# Mutating a minibinder against RusA

The target is the crossover junction endodeoxyribonuclease RusA from a Planctomycetota bacterium.

Target sequence: MIELDLPYPPSINNYYGYSKRGVYIKSHGRQYRIDVFNLLRELDIQIMQGKLSVDVDLYPPDKRRRDIDNPMKCLLDALEHGGAYVNDSQIYKLVIEKKEKVVGGKCLVRIRSLIN

Starting binder sequence: MPEWEKEYEKVEDKVLEKAKKKGVKNIGAAYVKMKDGESSLLLFLKKKGSLIYPASAFVNKDVELIGVEPESPEYEEYGKAKSVDELLDMFKD

The two are predicted to dock like this:
């Protein structure tokens, strides 16, 4: 089991961009990917293989109706890019709880292997 | 496993069965609980070959579509879906 204390993910509008050549990751998205990668490396996290269960507690910096889906898309992308798992298709159970507002926001992620 | 998660495991099973019958292959789900205790199933849907999810959807314990959030104005037609079946029809491969 892996437990991660991460910054709140950037908004989807600050994560993805569109150009003639297709969809790309914006500077705030690239920085978030770097931050997640550095944390995973600091904790010496090995890439998890096989089926996974992921639990996420979101502590938003503010209140908005769409705070659940947008942060999750960015978070899952950054965890994949950072090497927590090979691909988000490994996630067979995903549970998200929206918690109280905290200054600056944060998210707590727990990743465990599904044995059997 | 908490009782509310078991409830949405059943909802997920029903949605995924519907998706399979309709040929929707790129669907993911999450069990969501809000700070006020409200819960739902969140769907992530995309078409084959897409890098992004054009919409997210929320489904209640009775398998009723309660909201669709288009990712951008160009995807606003997905917000017009009135049922899970109608939404899934929009994502057939």
């Amino acid at each position: 089991m892996i437990e991660l204390d991460l910054p709140y993910p950037p908004s989807i509008n600050n994560y993805y961009g569109y150009s003639k050549r297709g969809v790309y990751i914006k500077s705030h998205g690239r920085q978030y990917r770097i931050d997640v990668f550095n944390l995973l490396r600091e904790l010496d996290i090995q890439i998890m293989q096989g089926k996974l269960s992921v639990d996420v507690d979101l502590y938003p910096p503010d209140k908005r109706r769409r705070d659940i889906d947008n942060p999750m898309k960015c978070l899952l992308d950054a965890l994949e890019h950072g090497g927590a798992y090979v691909n988000d298709s490994q996630i067979y159970k995903l549970v998200i709880e929206k918690k109280e507002k905290v200054v600056g926001g944060k998210c707590l992620v727990r990743i465990r292997s599904l044995i059997n | 496993m908490p009782e509310w998660e078991k409830e949405y495991e059943k909802v997920e099973d029903k949605v995924l069965e519907k998706a399979k019958k309709k040929g929707v292959k790129n669907i993911g789900a999450a069990y969501v609980k809000m700070k006020d205790g409200e819960s739902s199933l969140l769907l992530f849907l995309k078409k084959k070959g897409s890098l992004i999810y054009p919409a997210s959807a929320f489904v209640n314990k009775d398998v009723e579509l309660i909201g669709v959030e288009p990712e951008s104005p160009e995807y606003e037609e997905y917000g017009k879906a009135k049922s899970v079946d109608e939404l899934l029809d929009m994502f057939k491969d």

No experimental measurements were used, so all structures and binding effects described here are computational predictions.

## 1. Ala55Val

The starting binder served as the first working design. Its Ala55, in strand 3, only grazed target Lys73. Relative to the working design, Ala55Val made the predicted interaction much weaker, and the candidate could not be placed reliably on the target. So marginal a contact does not explain the loss, although the branched valine may have crowded the binder's own fold.

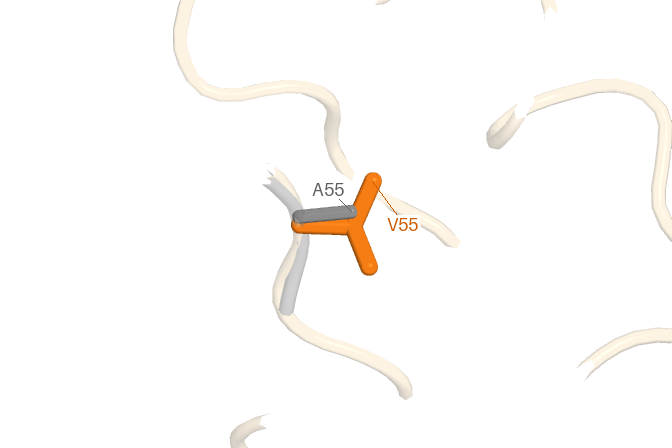
Ala55Val overlaid on the earlier pose, with the old side chain gray and the new one orange; target residues, blue in these close-ups, are too distant to appear here. Only one of the repeated predictions is pictured each time, with dashes for its possible hydrogen bonds; the text goes by what most predictions agree on, which may be fewer bonds.

## 2. Met1Glu

Met1, at the binder's N-terminus, brushed against target Lys93. Compared with the working design, Met1Glu produced far looser predicted binding. No dependable model of the complex emerged. A glutamate near a lysine looks attractive on paper, and the contacts leave this result unexplained.

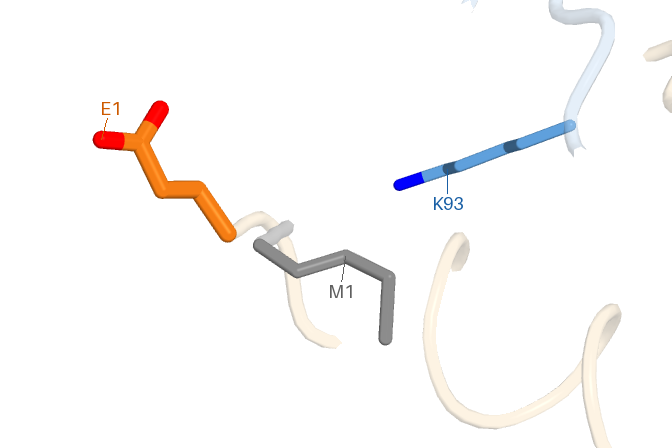
Met1Glu overlaid on the earlier pose, beside target Lys93.

## 3. Tyr31Val

Binder Tyr31, in strand 1, rested against target Lys93 and Val95, while its backbone hydrogen-bonded to those of target Leu94 and Ile96. Set against the working design, the Tyr31Val candidate was predicted to be far inferior. Its position on the target was uncertain. Valine usually suits a β-strand, but it may have been too short to cover the target side chains as tyrosine did.

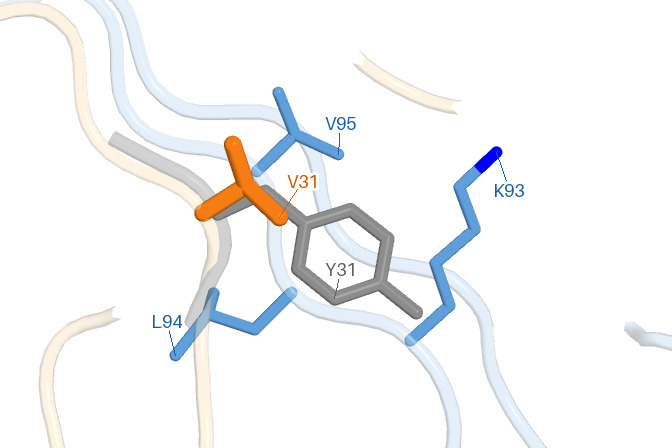
Tyr31Val overlaid on the earlier pose, with target Lys93, Leu94 and Val95.

## 4. Ser56Ile

Ser56, in binder strand 3, lay against target Asp69 and hydrogen-bonded to both it and Lys73. Relative to the working design, Ser56Ile greatly weakened the modelled interaction, leaving no trustworthy binding arrangement. Isoleucine has no hydroxyl, and it probably forced hydrocarbon bulk into a tight space between charged groups.

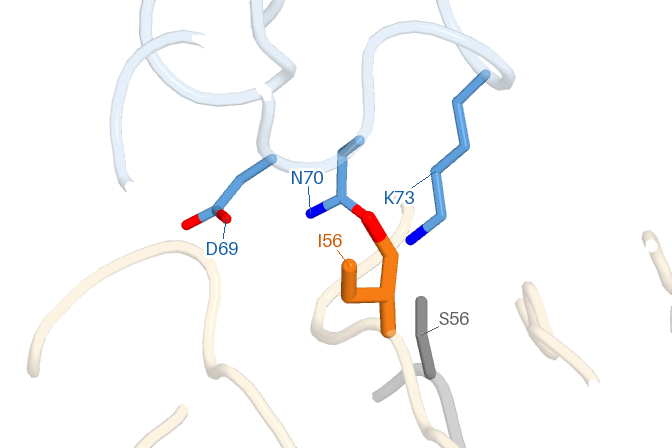
Ser56Ile with target Asp69, Asn70 and Lys73.

## 5. Ser56Asn

This candidate gave the same binder serine, the partner of target Asp69 and Lys73, a polar replacement. Compared with the working design, Ser56Asn produced much looser computed binding, again without a settled pose. Asparagine can donate and accept hydrogen bonds, so polarity alone seemed insufficient. The site probably also required serine's small size.

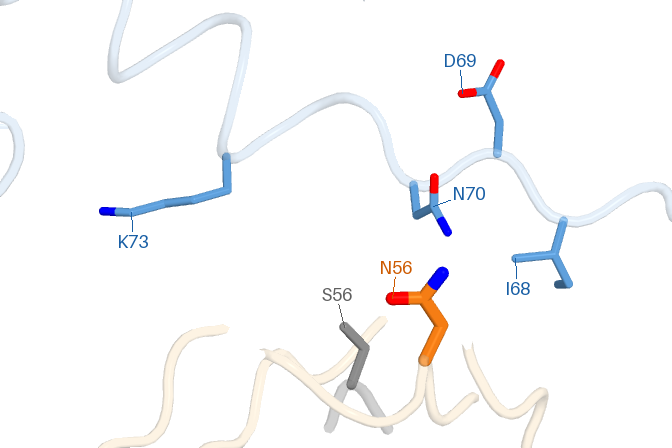
Ser56Asn with target Ile68, Asp69, Asn70 and Lys73.

## 6. Glu5Asp/Leu51Ile

Glu5, in binder helix 1, formed a salt bridge with target Lys93 and touched Val95. Binder Leu51, in a loop, had only glancing contact with target Val23. Against the working design, the Glu5Asp/Leu51Ile candidate was predicted to bind far worse, and no reliable complex was obtained. The shorter aspartate may have lost reach, or isoleucine's branching may have disturbed the loop. Because the mutations came together, neither could be blamed individually.

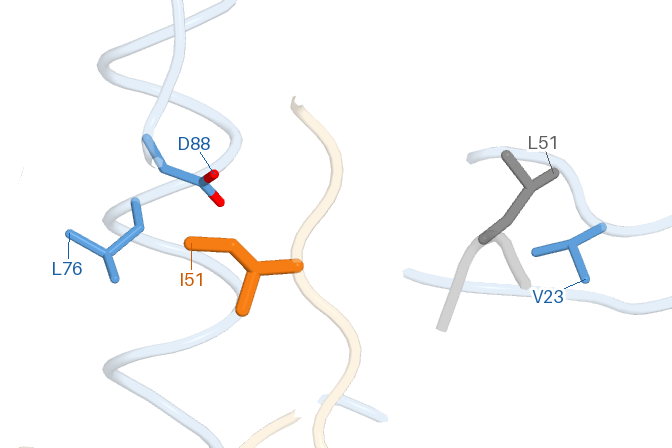
Leu51Ile overlaid on the earlier pose, with target Val23, Leu76 and Asp88.

## 7. Leu42Arg

Leu42, in binder strand 2, sat against target Asp69. Relative to the working design, Leu42Arg made the predicted interaction much weaker, with no convincing placement on the target. Arginine could in principle pair with the aspartate. However, this part of the target also presents the nonpolar Ile68, Met72 and Ile96 and the positive Lys73, probably poor company for a long cationic side chain.

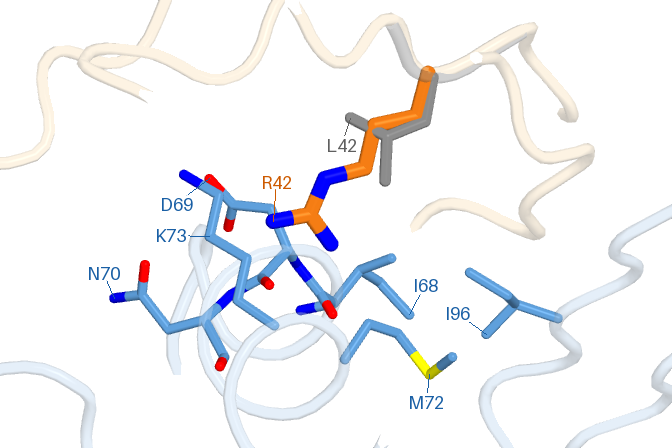
Leu42Arg overlaid on the earlier pose, with target Ile68, Asp69, Asn70, Met72, Lys73 and Ile96.

## 8. Lys35Glu

Binder Lys35, in the loop after strand 1, shared a backbone hydrogen bond with target Lys98 and held its positive charge near target Lys63. Compared with the working design, Lys35Glu produced much tighter predicted binding.

Glu35 kept the backbone bond, settled against Lys98 and formed a salt bridge with it. Reversing the charge probably turned repulsion into attraction in this lysine-rich region. The candidate became the working design.

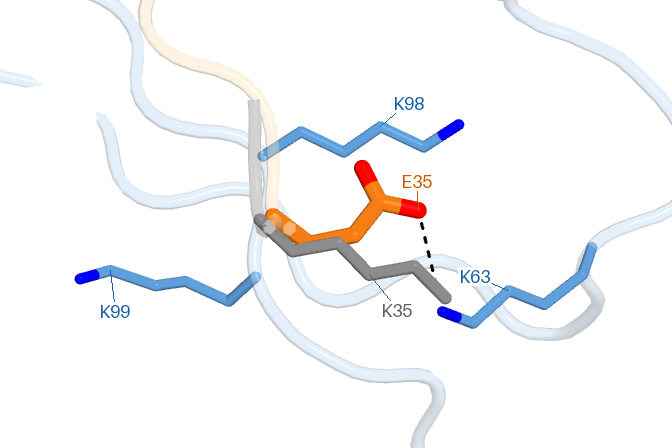
Lys35Glu with target Lys63, Lys98 and Lys99.

## 9. Glu71Ala

Glu71, in a binder loop, touched target Ile12 and formed a salt bridge with target Lys73. Set against the working design, the Glu71Ala candidate showed superior predicted binding.

Ala71 only skimmed target Tyr18 and Lys73, so new contacts did not account for the gain. In the starting design, the glutamate had also been close to the like-charged target Asp69. That repulsion, together with the cost of stripping water from a carboxylate, may have outweighed the salt bridge. Glu71Ala was carried forward.

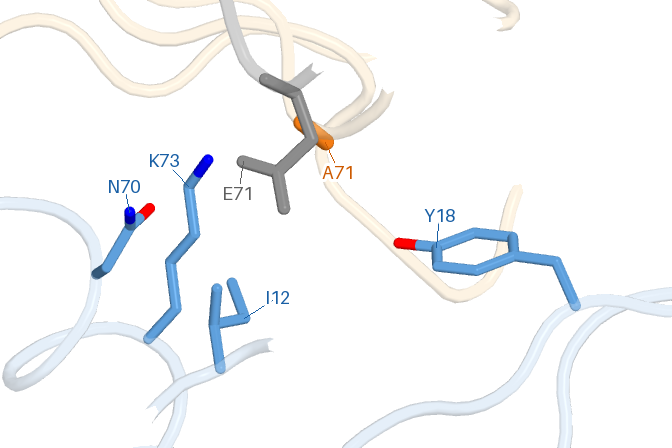
Glu71Ala with target Ile12, Tyr18, Asn70 and Lys73.

## 10. Tyr31Met

Binder Tyr31 still covered target Lys93 and Val95 and paired through its backbone with Leu94 and Ile96. Relative to the working design, Tyr31Met left the predicted interaction neither stronger nor weaker.

Met31 retained the backbone bonds and the Lys93 contact but lost Val95, while binder Phe58 gained contact with target Ile68. Given the valine result, a long side chain seemed to matter more than an aromatic ring. The working design kept tyrosine.

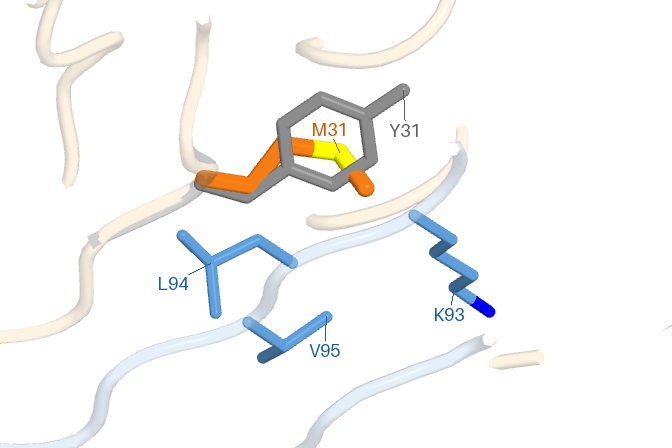
Tyr31Met with target Lys93, Leu94 and Val95.

## 11. Glu35Tyr

Binder Glu35 lay against target Lys98 and hydrogen-bonded to its backbone. Compared with the working design, Glu35Tyr produced looser modelled binding.

Tyr35 preserved the backbone bond, but its side chain shifted to target Lys99 and Glu100. These contacts probably could not replace a negative charge among the lysines. Glutamate had now outperformed both a positive and a neutral residue in the predictions, and it stayed.

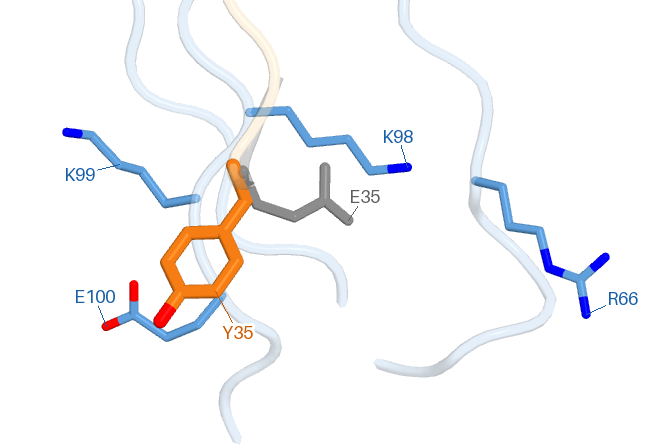
Glu35Tyr with target Arg66, Lys98, Lys99 and Glu100.

## 12. Lys33Pro

Lys33, in binder strand 1, made backbone hydrogen bonds to target Ile96 and Lys98 and touched Glu97. Against the working design, the Lys33Pro candidate was predicted to be far inferior, and it found no well-defined pose. Proline lacks a backbone NH and fits poorly within a β-strand, so it most likely broke the pairing between the binder and target strands.

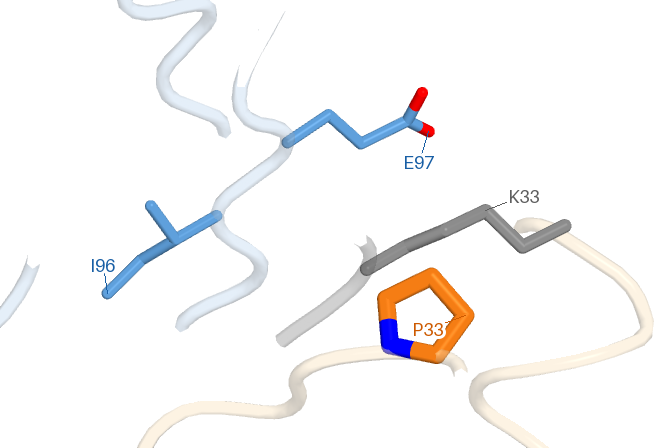
Lys33Pro overlaid on the earlier pose, with target Ile96 and Glu97.

## 13. Tyr31Glu

This candidate placed an acid at binder position 31, where tyrosine lay over target Lys93 and Val95 and bonded to the backbone of Leu94 and Ile96. Relative to the working design, Tyr31Glu made the computed interaction much weaker. The complex could not be modelled with confidence.

A salt bridge to Lys93 was conceivable, but a carboxylate is poor cover for a valine or for the hydrocarbon stem of a lysine. Taken together, the valine, methionine and glutamate results suggested a need for both length and nonpolar surface.

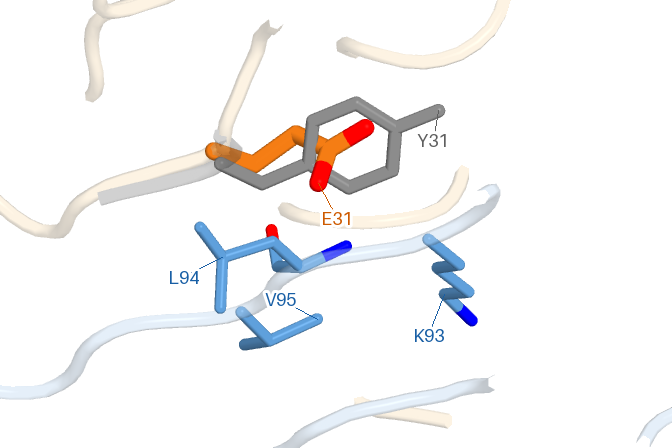
Tyr31Glu overlaid on the earlier pose, with target Lys93, Leu94 and Val95.

## 14. Glu5Gln/Gly28Leu

Binder Glu5 formed a salt bridge with target Lys93 and touched Val95, whereas Gly28, in binder strand 1, had no consistent target contact. Compared with the working design, Glu5Gln/Gly28Leu produced tighter predicted binding.

Gln5 hydrogen-bonded to Lys93 and stayed against Val95, and Leu28 reached target Ile91 and Leu94. Elsewhere, binder Phe44 gained contact with target Ile96, binder Tyr53 met target Asp88, and binder Ser56 regained its hydrogen bond to target Lys73. Leucine plausibly added hydrophobic burial while glutamine preserved glutamate's reach, but their contributions could not be separated. Both entered the working design.

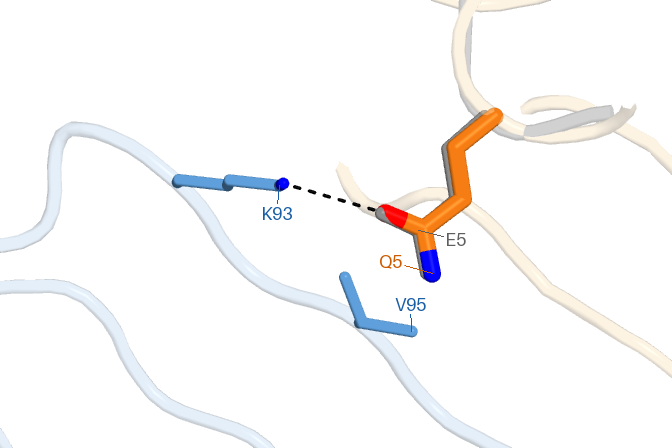
Glu5Gln with target Lys93 and Val95.

## 15. Ile66Gln

Ile66, in binder strand 4, had no lasting contact with the target. Set against the working design, the Ile66Gln candidate was essentially indistinguishable in predicted binding.

Gln66 also stayed out of the interface, which probably explained the tolerance. Binder Leu28 picked up target Leu76, and binder Glu69 hydrogen-bonded to target Asn70, without evident benefit. The mutation was not kept.

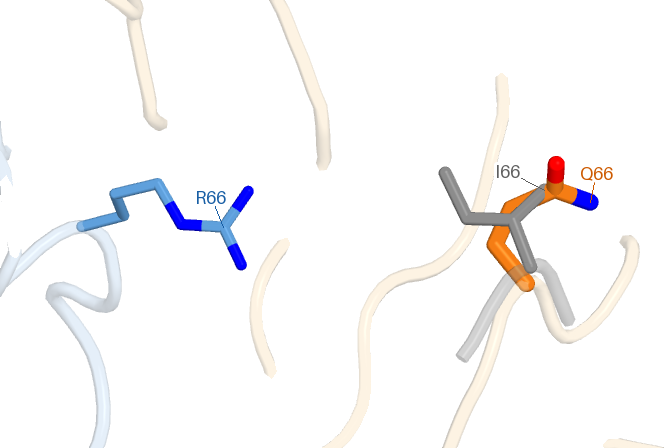
Ile66Gln with target Arg66.

## 16. Val32Phe

Val32, in binder strand 1, nestled against target Ile68 and Ile96. Relative to the working design, Val32Phe made the predicted interaction weaker.

Phe32 touched both isoleucines and extended to target Lys98, and binder Lys33 gained contact with target Glu97. However, binder Glu35 lost its packing and salt bridge with Lys98, and binder Leu42 parted from target Asp69. The larger ring apparently won its extra contact by displacing useful neighbors, so valine remained.

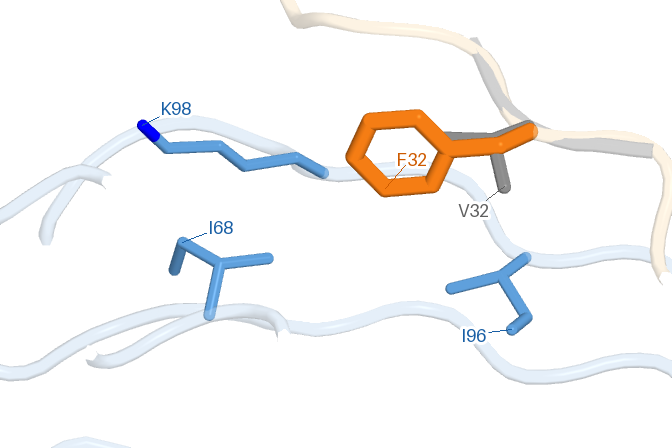
Val32Phe with target Ile68, Ile96 and Lys98.

## 17. Trp4Leu

Trp4, in binder helix 1, leaned on target Val95. Compared with the working design, Trp4Leu produced roughly equivalent modelled binding.

Leu4 scarcely reached Val95. Binder Gln5 also lost that contact, and binder Tyr31 left target Lys93. In exchange, binder Met1 and Tyr31 closed onto Val95, and binder Leu28 touched target Leu76. Neighboring side chains seemed able to compensate for the missing ring. The working design retained tryptophan.

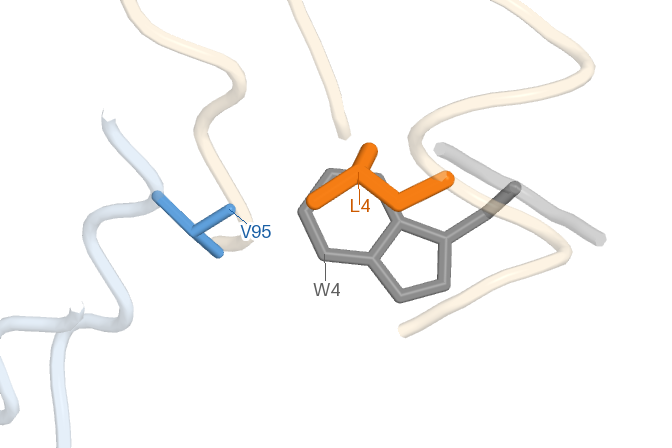
Trp4Leu with target Val95.

## 18. Ser56Glu

Binder Ser56 sat against target Asp69, hydrogen-bonding to it and to Lys73. Against the working design, the Ser56Glu candidate was predicted to be far inferior.

Glu56 contacted Lys73 and formed a salt bridge with it, but no longer engaged Asp69. Binder Val32 lost target Ile68, and binder Glu35 lost its packing and salt bridge with target Lys98. Like isoleucine and asparagine, glutamate was probably too large, and repulsion from Asp69 may have added to the cost. Serine stayed.

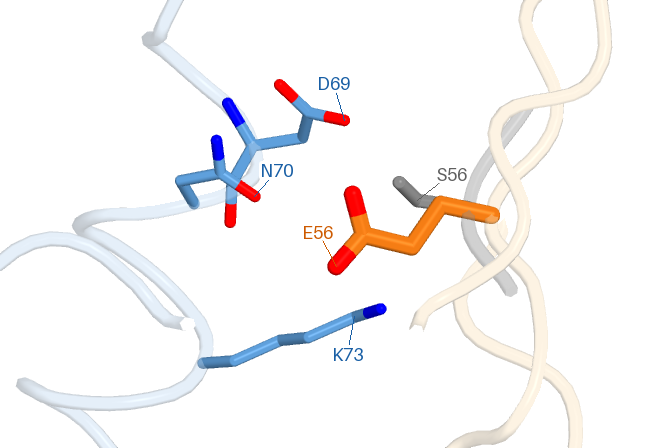
Ser56Glu with target Asp69, Asn70 and Lys73.

## The resulting design

The best design overall was candidate 14, which carried Glu5Gln/Gly28Leu/Lys35Glu/Glu71Ala. It was predicted to bind far better than the starting binder, with a confidently modelled interface.

Final binder sequence: MPEWQKEYEKVEDKVLEKAKKKGVKNILAAYVKMEDGESSLLLFLKKKGSLIYPASAFVNKDVELIGVEPASPEYEEYGKAKSVDELLDMFKD

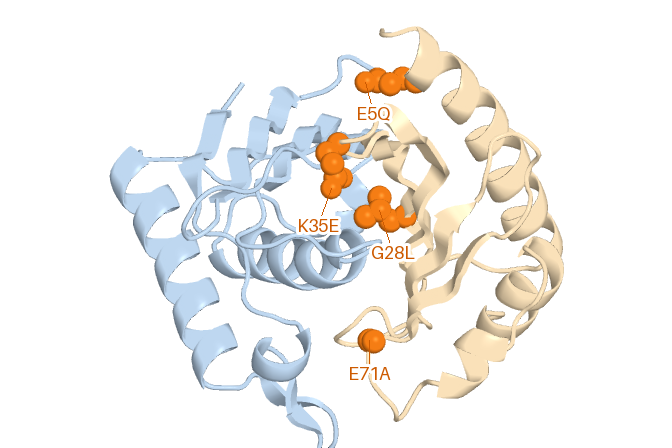
The final complex, with the target pale blue, the binder pale orange and the side chains that differ from the start shown as orange spheres.

## What the predictions favored

The models favored an unbroken binder strand paired with target Leu94, Ile96 and Lys98 through the backbones of binder residues 31, 33 and 35. Proline at position 33 was strongly disfavored. Along this strand, position 31 preferred a long, largely nonpolar tyrosine or methionine, and position 32 preferred compact valine to phenylalanine. An acid at position 35, facing the target's lysines, gave the largest predicted gain. Leucine at 28, against target Ile91 and Leu94, was favored in combination with glutamine at 5.

Around target Asp69 and Lys73, the predictions favored small residues: serine at binder position 56 for its hydrogen bonds, and alanine at 55 and 71. Position 42 preferred leucine to arginine. Binder Phe44 and Phe58 added packing there, while Ile52 met target Tyr16, Tyr18 and Val23, and Lys46 and Tyr53 engaged target Asp88, although none of these was mutated.

Binder positions 4 and 66 tolerated the substitutions tried, whereas Met1Glu and Glu5Asp/Leu51Ile were strongly disfavored. More generally, the predictions argued against adding bulk at snug sites, or adding charge just because an opposite charge lay nearby. A salt bridge appeared worthwhile only when the surrounding charges and packing also suited it.